The target is a putative transcriptional regulator, and the sequence used here may be just one domain of it.

Target sequence: MGSYFVYDQIKKEELIRSLTDQLTVLRTKAEVSQEQLALVIGISRQTYSTIETKKKQMSWQIYMALILYFNSNEKTKKLLHTIVEVPDGIKD

The binder is a nanobody (VHH) of 116 residues.

Starting sequence: EVQLVESGGGLVQAGGSLRLSCAASGSSINVEVMGWYRQAPGKQRVVVASILSSGTSSYSNSVKGRFTISRDNAKNTVYLQMNSLKPEDTAVYYCWLFDRSDNVYWGQGTQVTVSS

Modelled complex:
């Protein structure tokens, strides 16, 4: 089941892991700091740092916000689709 | 135009090491991001590692701690040092790159086979 970003927990964890593994490269390519990106997606810098350093797994809501951000950013859109498994329905 | 030339693949016993190299050439090329992905027969391609010109790097969880990506910006060359190899690492390894205009280029692939 993949309609409207509906996934079972196993698939969500796979998608989250795929993005998490590449966060440092994607954020650096976007030329934003951890503080700047955290502000854009509506979380604290500390929370973002724990996600990027893999101390805590991001929520699905944070995942979707980050996918939206990187897919809407022309500096990172092509890279995102190359190095991260993106959900069905996300187009470059 | 831009050509990617991979080398360093081969057959190795489990626990062994290999070092892959991939050189990018072409007039006036500016390489922003380089990396590696791999594809085993019948499986989806998996991005293994990526590296920016600054040296900032990212790894898939399956290779972290065993593989090291590095680059030589002057030579537009990316390396993948693969240690503690496992049969599960058997795949064709492809290098890829993004230039400053976000054009993507792919290498032809080099076979890595890890015997048990």
């Amino acid at each position: 089941m993949g309609s409207y970003f509906v996934y079972d927990q196993i698939k969500k964890e796979e998608l989250i892991r795929s993005l998490t593994d590449q966060l440092t490269v994607l954020r650096t390519k976007a030329e934003v700091s951890q503080e700047q990106l955290a502000l854009v997606i509506g979380i604290s810098r500390q929370t973002y740092s724990t996600i990027e350093t893999k101390k805590k797994q991001m929520s699905w809501q944070i995942y979707m916000a980050l996918i939206l951000y990187f897919n809407s950013n022309e500096k990172t859109k092509k890279l995102l689709h190359t190095i991260v498994e993106v959900p069905d329905g996300i187009k470059d | 135009e831009v050509q990617l030339v991979e080398s360093g693949g081969g057959l190795v016993q489990a626990g062994g090491s290999l070092r892959l190299s991939c050189a990018a050439s072409g007039s006036s090329i500016n390489v922003e991001v380089m990396g590696w992905y791999r594809q085993a027969p019948g499986k989806q391609r998996v991005v293994v590692a990526s590296i920016l010109s600054s040296g900032t790097s990212s790894y898939s969880n399956s290779v972290k701690g065993r593989f090291t990506i590095s680059r030589d910006n002057a030579k537009n060359t990316v390396y993948l040092q693969m240690n503690s190899l496992k049969p599960e690492d058997t795949a064709v390894y492809y290098c890829w790159l993004f230039d400053r205009s976000d054009n993507v280029y792919w290498g032809q692939g080099t076979q890595v086979t890890v015997s048990s």

The site on the target consists mainly of two helical stretches, one carrying D21, Q22, T24, V25, T28 and K29 and the other K78, L79, T82 and I83, along with loop residues K54 and E74. Numbering runs sequentially along each chain and follows no antibody scheme. All structures and binding effects here are computed predictions, not laboratory measurements.

Every edit is in the nanobody. Each variant is made from, and compared with, the best design so far, called the reference.

Q: What does L52→T in CDR2 do to the starting design?

A: It is expected to hurt. L52 rests against target V25 and T28, and with threonine the complex can no longer be modelled with confidence. A shorter, more polar side chain probably covers this patch less well.

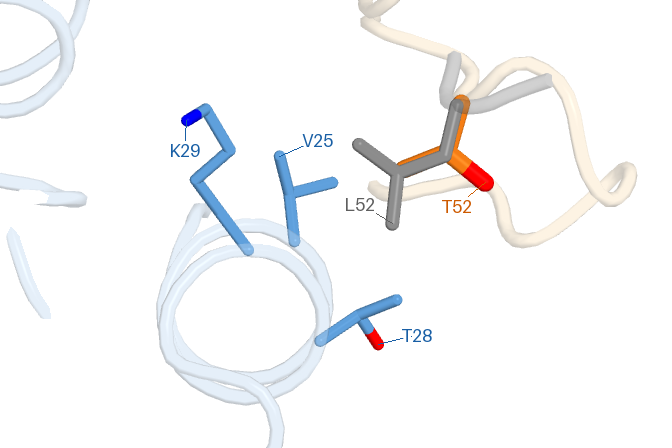
L52→T beside target V25, T28 and K29, with the old side chain in gray, the new one in orange and target residues in blue. Here and below, any dashes link polar atoms that lie close in one sampled model; a bond that most other predictions lack is treated as absent in the text.

Q: How does V33→W in CDR1 fare together with V104→Y in CDR3?

A: The pair scores far below the reference. V33 sits against target L79, while V104 only grazes target T82. The variant has no reliable binding arrangement. Two large aromatic rings may crowd the interface, but their effects cannot be separated.

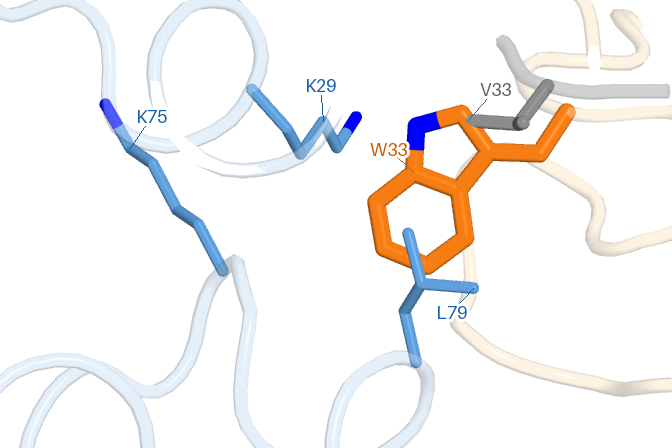
V33→W with target K29, K75 and L79.

Q: What about S58→H in CDR2 with D102→Q in CDR3?

A: This variant is predicted to bind far more weakly. S58 fits against target Q22 and V25, and D102 forms a salt bridge with target K29 while touching K78. After the edits, the nanobody's placement is uncertain. The added bulk, the lost charge or both could be responsible.

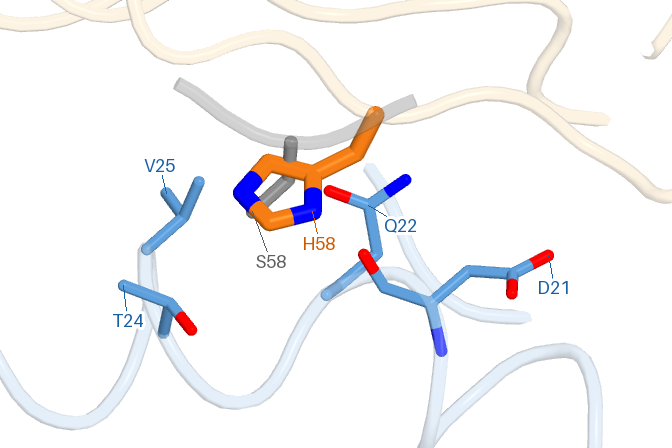
S58→H with target D21, Q22, T24 and V25.

Q: What happens with V33→L?

A: It is predicted to impair binding. Valine's contact with target L79 gives way to a complex too uncertain to interpret. Leucine is also hydrophobic, so its greater length or different branching is the likely difficulty.

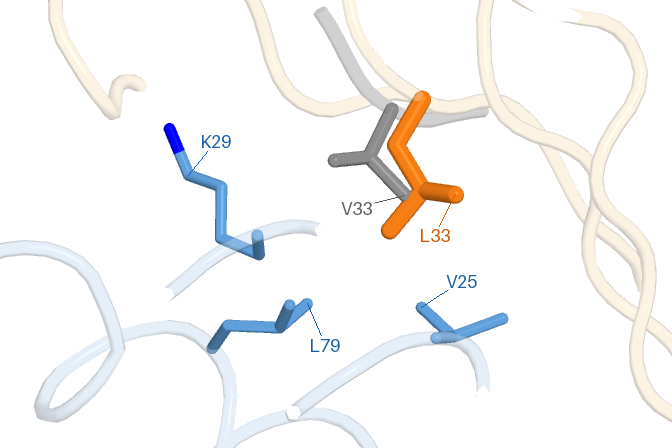
V33→L with target V25, K29 and L79.

Q: How does S58→N combine with F98→L in CDR3?

A: Together they are expected to hurt badly. In the reference, S58 meets target Q22 and V25, and F98 lies against target K78 and L79. No dependable model of the new complex emerges, and this variant cannot tell us which edit is at fault.

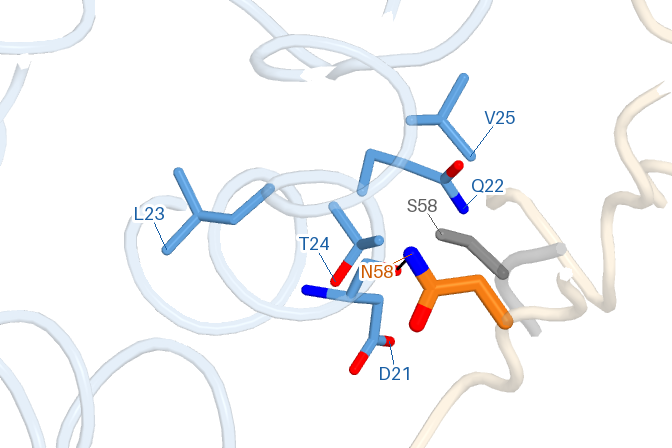
S58→N with target D21, Q22, L23, T24 and V25.

Q: What is the effect of Y59→S in CDR2?

A: Predicted binding is about the same. The tyrosine only brushes target D21 and K54. With serine there is a backbone hydrogen bond to target K54, but it brings no clear benefit, and the reference stays as it is.

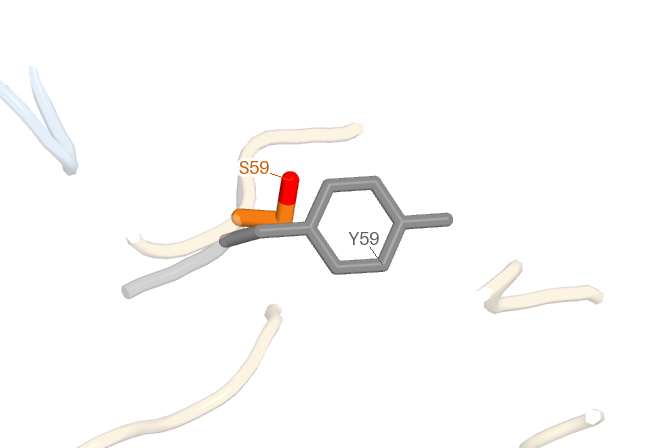
Y59→S, with no target residue close enough to be drawn.

Q: And Y59→A?

A: It scores level with the reference and is not kept. Alanine remains at the fringe of target D21 and K54, while the nanobody's neighbouring S60 comes against D21. Since both small replacements are tolerated, the tyrosine ring appears to contribute little.

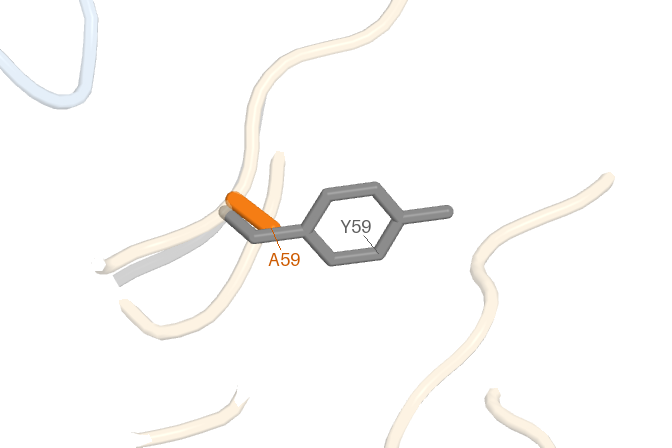
Y59→A, with no target residue near enough to appear.

Q: What does D102→E do?

A: It is expected to make little difference, so the starting design remains the reference. The longer acid loses the salt bridge to target K29, but still touches target K78 and adds a backbone hydrogen bond with it. Nanobody N61 also settles against target K54. Either the gains offset the loss, or this salt bridge matters little.

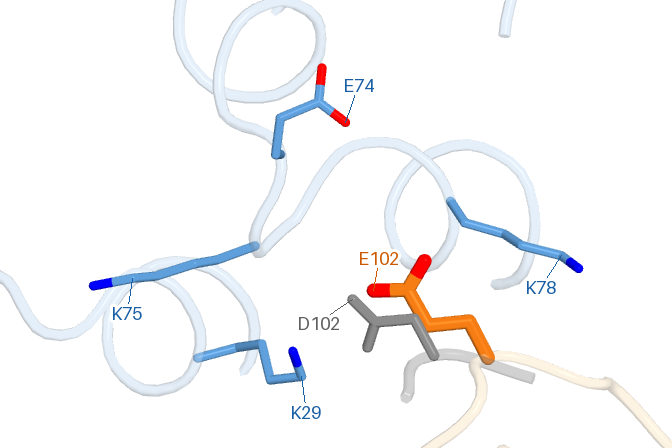
D102→E with target K29, E74, K75 and K78.

Q: How does S58→A fare?

A: It is predicted to bind more tightly and becomes the reference. Alanine touches target Q22 and V25 just as serine does, so no new contact explains the gain. Plausibly, a methyl group suits the nonpolar surface of V25 better than a hydroxyl that has no evident hydrogen-bond partner.

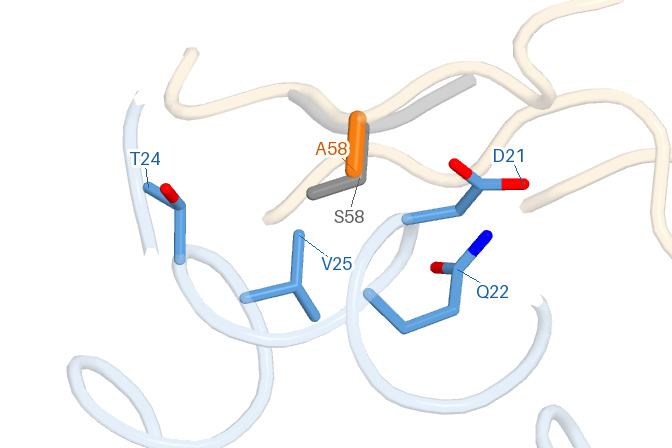
S58→A with target D21, Q22, T24 and V25.

Q: With A58 in place, what does F98→W do?

A: It is predicted to impair binding severely. In this reference, F98 lies against target K78, L79 and T82. With tryptophan, the two proteins cannot be placed together reliably, which suggests that the double ring is too large for the space against this helix.

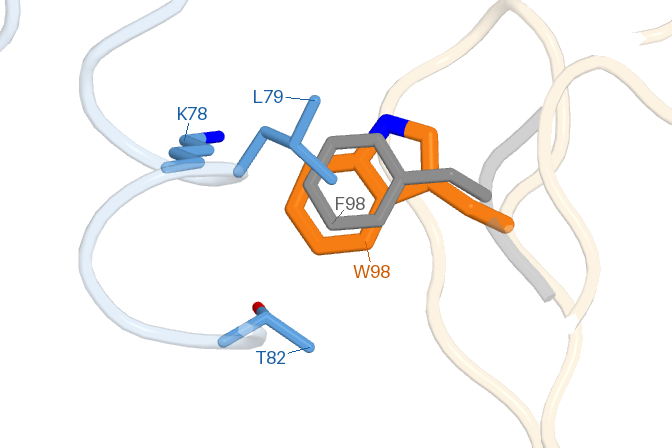
F98→W with target K78, L79 and T82.

Q: What comes of E32→D in CDR1 with S54→N in CDR2?

A: The pair is expected to help, and both edits are carried forward. E32 in the reference touches target K29 and forms a salt bridge with it, and the shorter aspartate does the same. S54 has no consistent contact, whereas N54 just reaches target T28.

Elsewhere in the nanobody, T56 now rests on target T28, and D102 comes against target K78 while giving up its own salt bridge to K29. Better coverage of T28 may contribute, but neither edit can be credited alone.

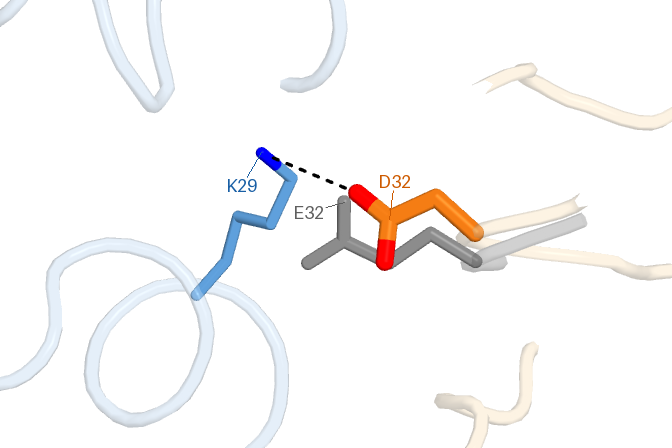
E32→D with target K29.

Q: What if the next edit is D32→V?

A: The variant scores far below the reference. Valine still touches target K29 but cannot form the salt bridge. Because the contact survives and the charge does not, this suggests that the lysine needs an acidic partner here, perhaps especially now that nanobody D102 no longer pairs with it.

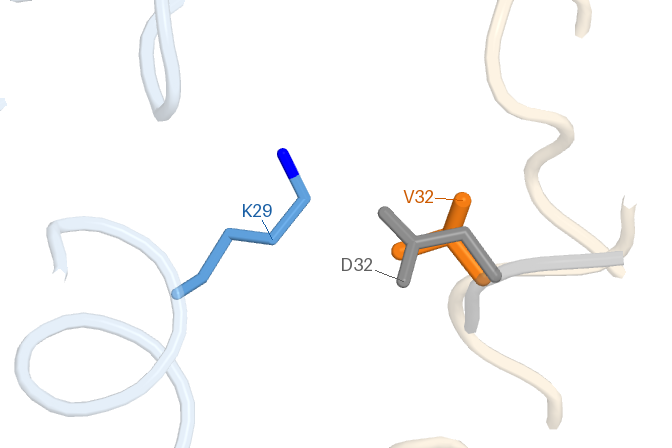
D32→V with target K29.

Q: What does A58→N do?

A: It is predicted to bind much more weakly. Alanine's fit against target Q22 and V25 is replaced by a complex with no trustworthy arrangement. Asparagine is larger and more polar, and this spot seems to have room only for a very small side chain. That could also be enough to explain the earlier variant pairing S58→N with F98→L.

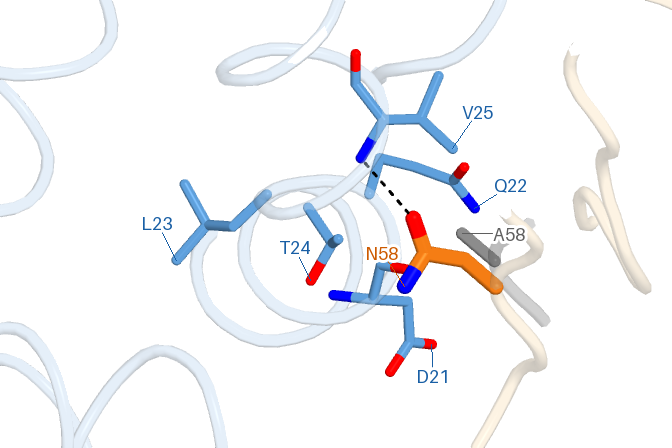
A58→N with target D21, Q22, L23, T24 and V25.

Q: How does S57→L in CDR2 compare?

A: Predicted binding is essentially unchanged, and the edit is not kept. Leucine, like serine, only skims target T24 and V25, while nanobody D102 loses its contact with target K78. The extra hydrophobic surface apparently finds little to pack against.

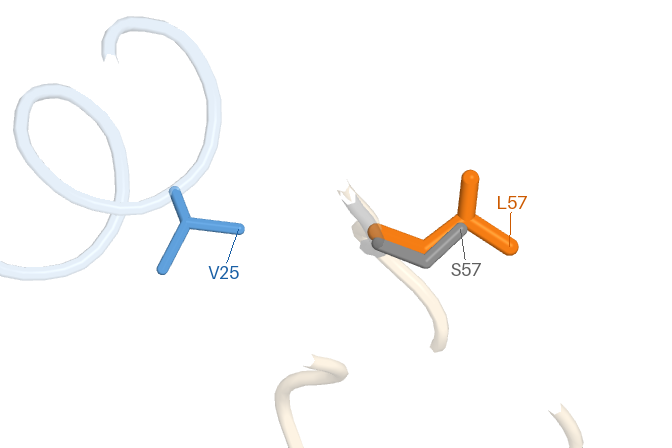
S57→L with target V25.

Q: What about V33→I together with S57→K?

A: The combination is expected to hurt. V33 touches target K29 and L79, but isoleucine retains only L79. Position 57 goes from faint contact with target T24 and V25 to faint contact with V25 alone.

Nearby packing also shifts: nanobody V47 and W96 gain target T82, W96 leaves target I83, and F98 leaves T82. The result fits the earlier losses with larger residues at 33, though the new lysine may share the blame.

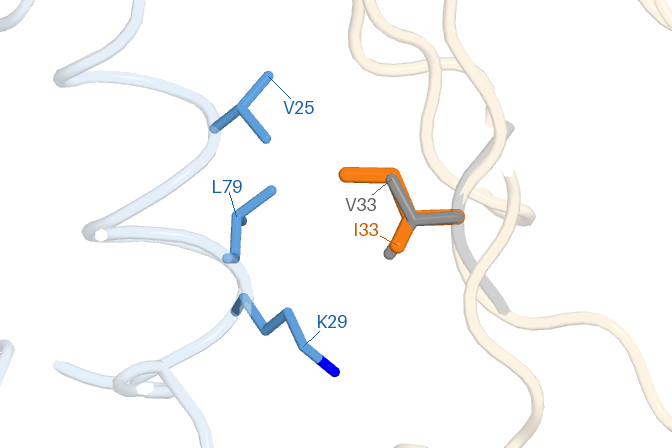
V33→I with target V25, K29 and L79.

Q: What does F98→L do on its own?

A: It is predicted to bind far more tightly, and it becomes the reference. Leucine keeps the contacts with target K78 and L79 but no longer reaches T82. Around that target threonine, the nanobody's framework Y37 gains a hydrogen bond to the backbone, W96 moves into contact and W106 drops away. Nanobody L52 also gains target K29.

A smaller hydrophobic side chain may let the surrounding residues settle closer to the helix, consistent with the large loss for tryptophan. The same edit appeared in a poorly scoring pair with S58→N, a reminder that a combination can mask a useful change.

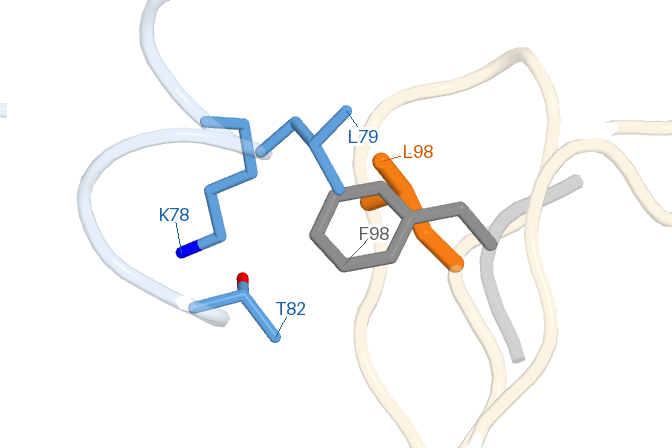
F98→L with target K78, L79 and T82.

Q: What is the effect of S57→M?

A: It scores below the reference and is set aside. Methionine, like serine, makes only glancing contact with target V25. Further away, nanobody Y37 gains packing and a hydrogen bond with target T82, and Q44 gains a hydrogen bond to target K11. However, V33 loses target L79 and W96 loses target I83. Those hydrophobic losses may outweigh the gains, but the contacts do not show why methionine causes them when leucine is tolerated.

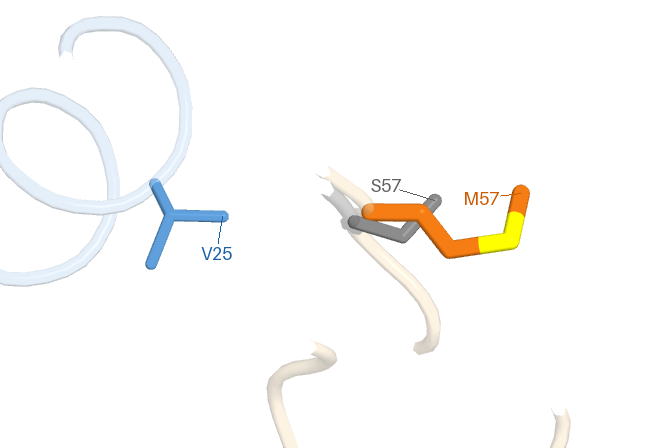
S57→M with target V25.

Q: Which design is best overall?

A: The one carrying E32→D, S54→N, S58→A and F98→L. It is predicted to bind far more tightly than the starting design, and its interface is modelled with confidence.

Final sequence: EVQLVESGGGLVQAGGSLRLSCAASGSSINVDVMGWYRQAPGKQRVVVASILSNGTSAYSNSVKGRFTISRDNAKNTVYLQMNSLKPEDTAVYYCWLLDRSDNVYWGQGTQVTVSS

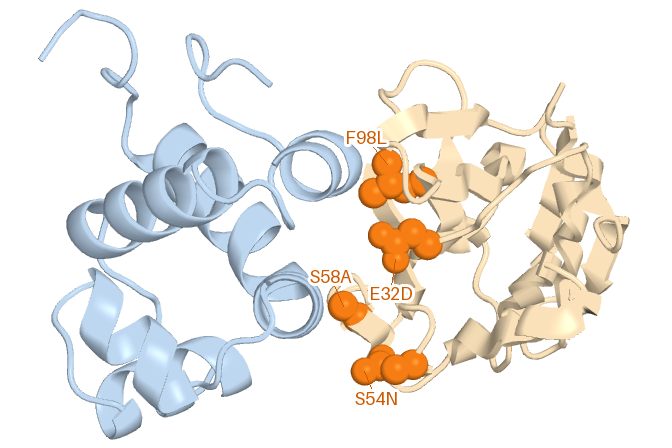
The whole final complex, with the target in pale blue, the nanobody in pale orange and the side chains that differ from the start as orange spheres.

Q: What does this target want from a binder?

A: Along the helix from target D21 to K29, the predictions favor an acid at nanobody position 32 to pair with K29, leucine at 52 over V25 and T28, and a tiny nonpolar alanine at 58 against Q22 and V25. Nanobody S50 hydrogen-bonds to target Q22, N61 makes a backbone hydrogen bond with D21, and T56 covers T28, though none of these three is tested by an edit.

Along the helix from target K78 to I83, they favor modestly sized hydrophobic residues: valine at nanobody position 33 against L79, and leucine at 98 against K78 and L79. Nanobody W96, V47 and Y37, also unedited, complete the contacts around target T82 and I83. Position 59 tolerates small residues and 102 accepts either acid, while none of the replacements at 57 brings a predicted gain.

The predictions argue against removing the charge at nanobody position 32, enlarging 33, shortening 52 to threonine, or placing asparagine at 58 or tryptophan at 98. Overall, they favor a close fit with compact side chains over added bulk.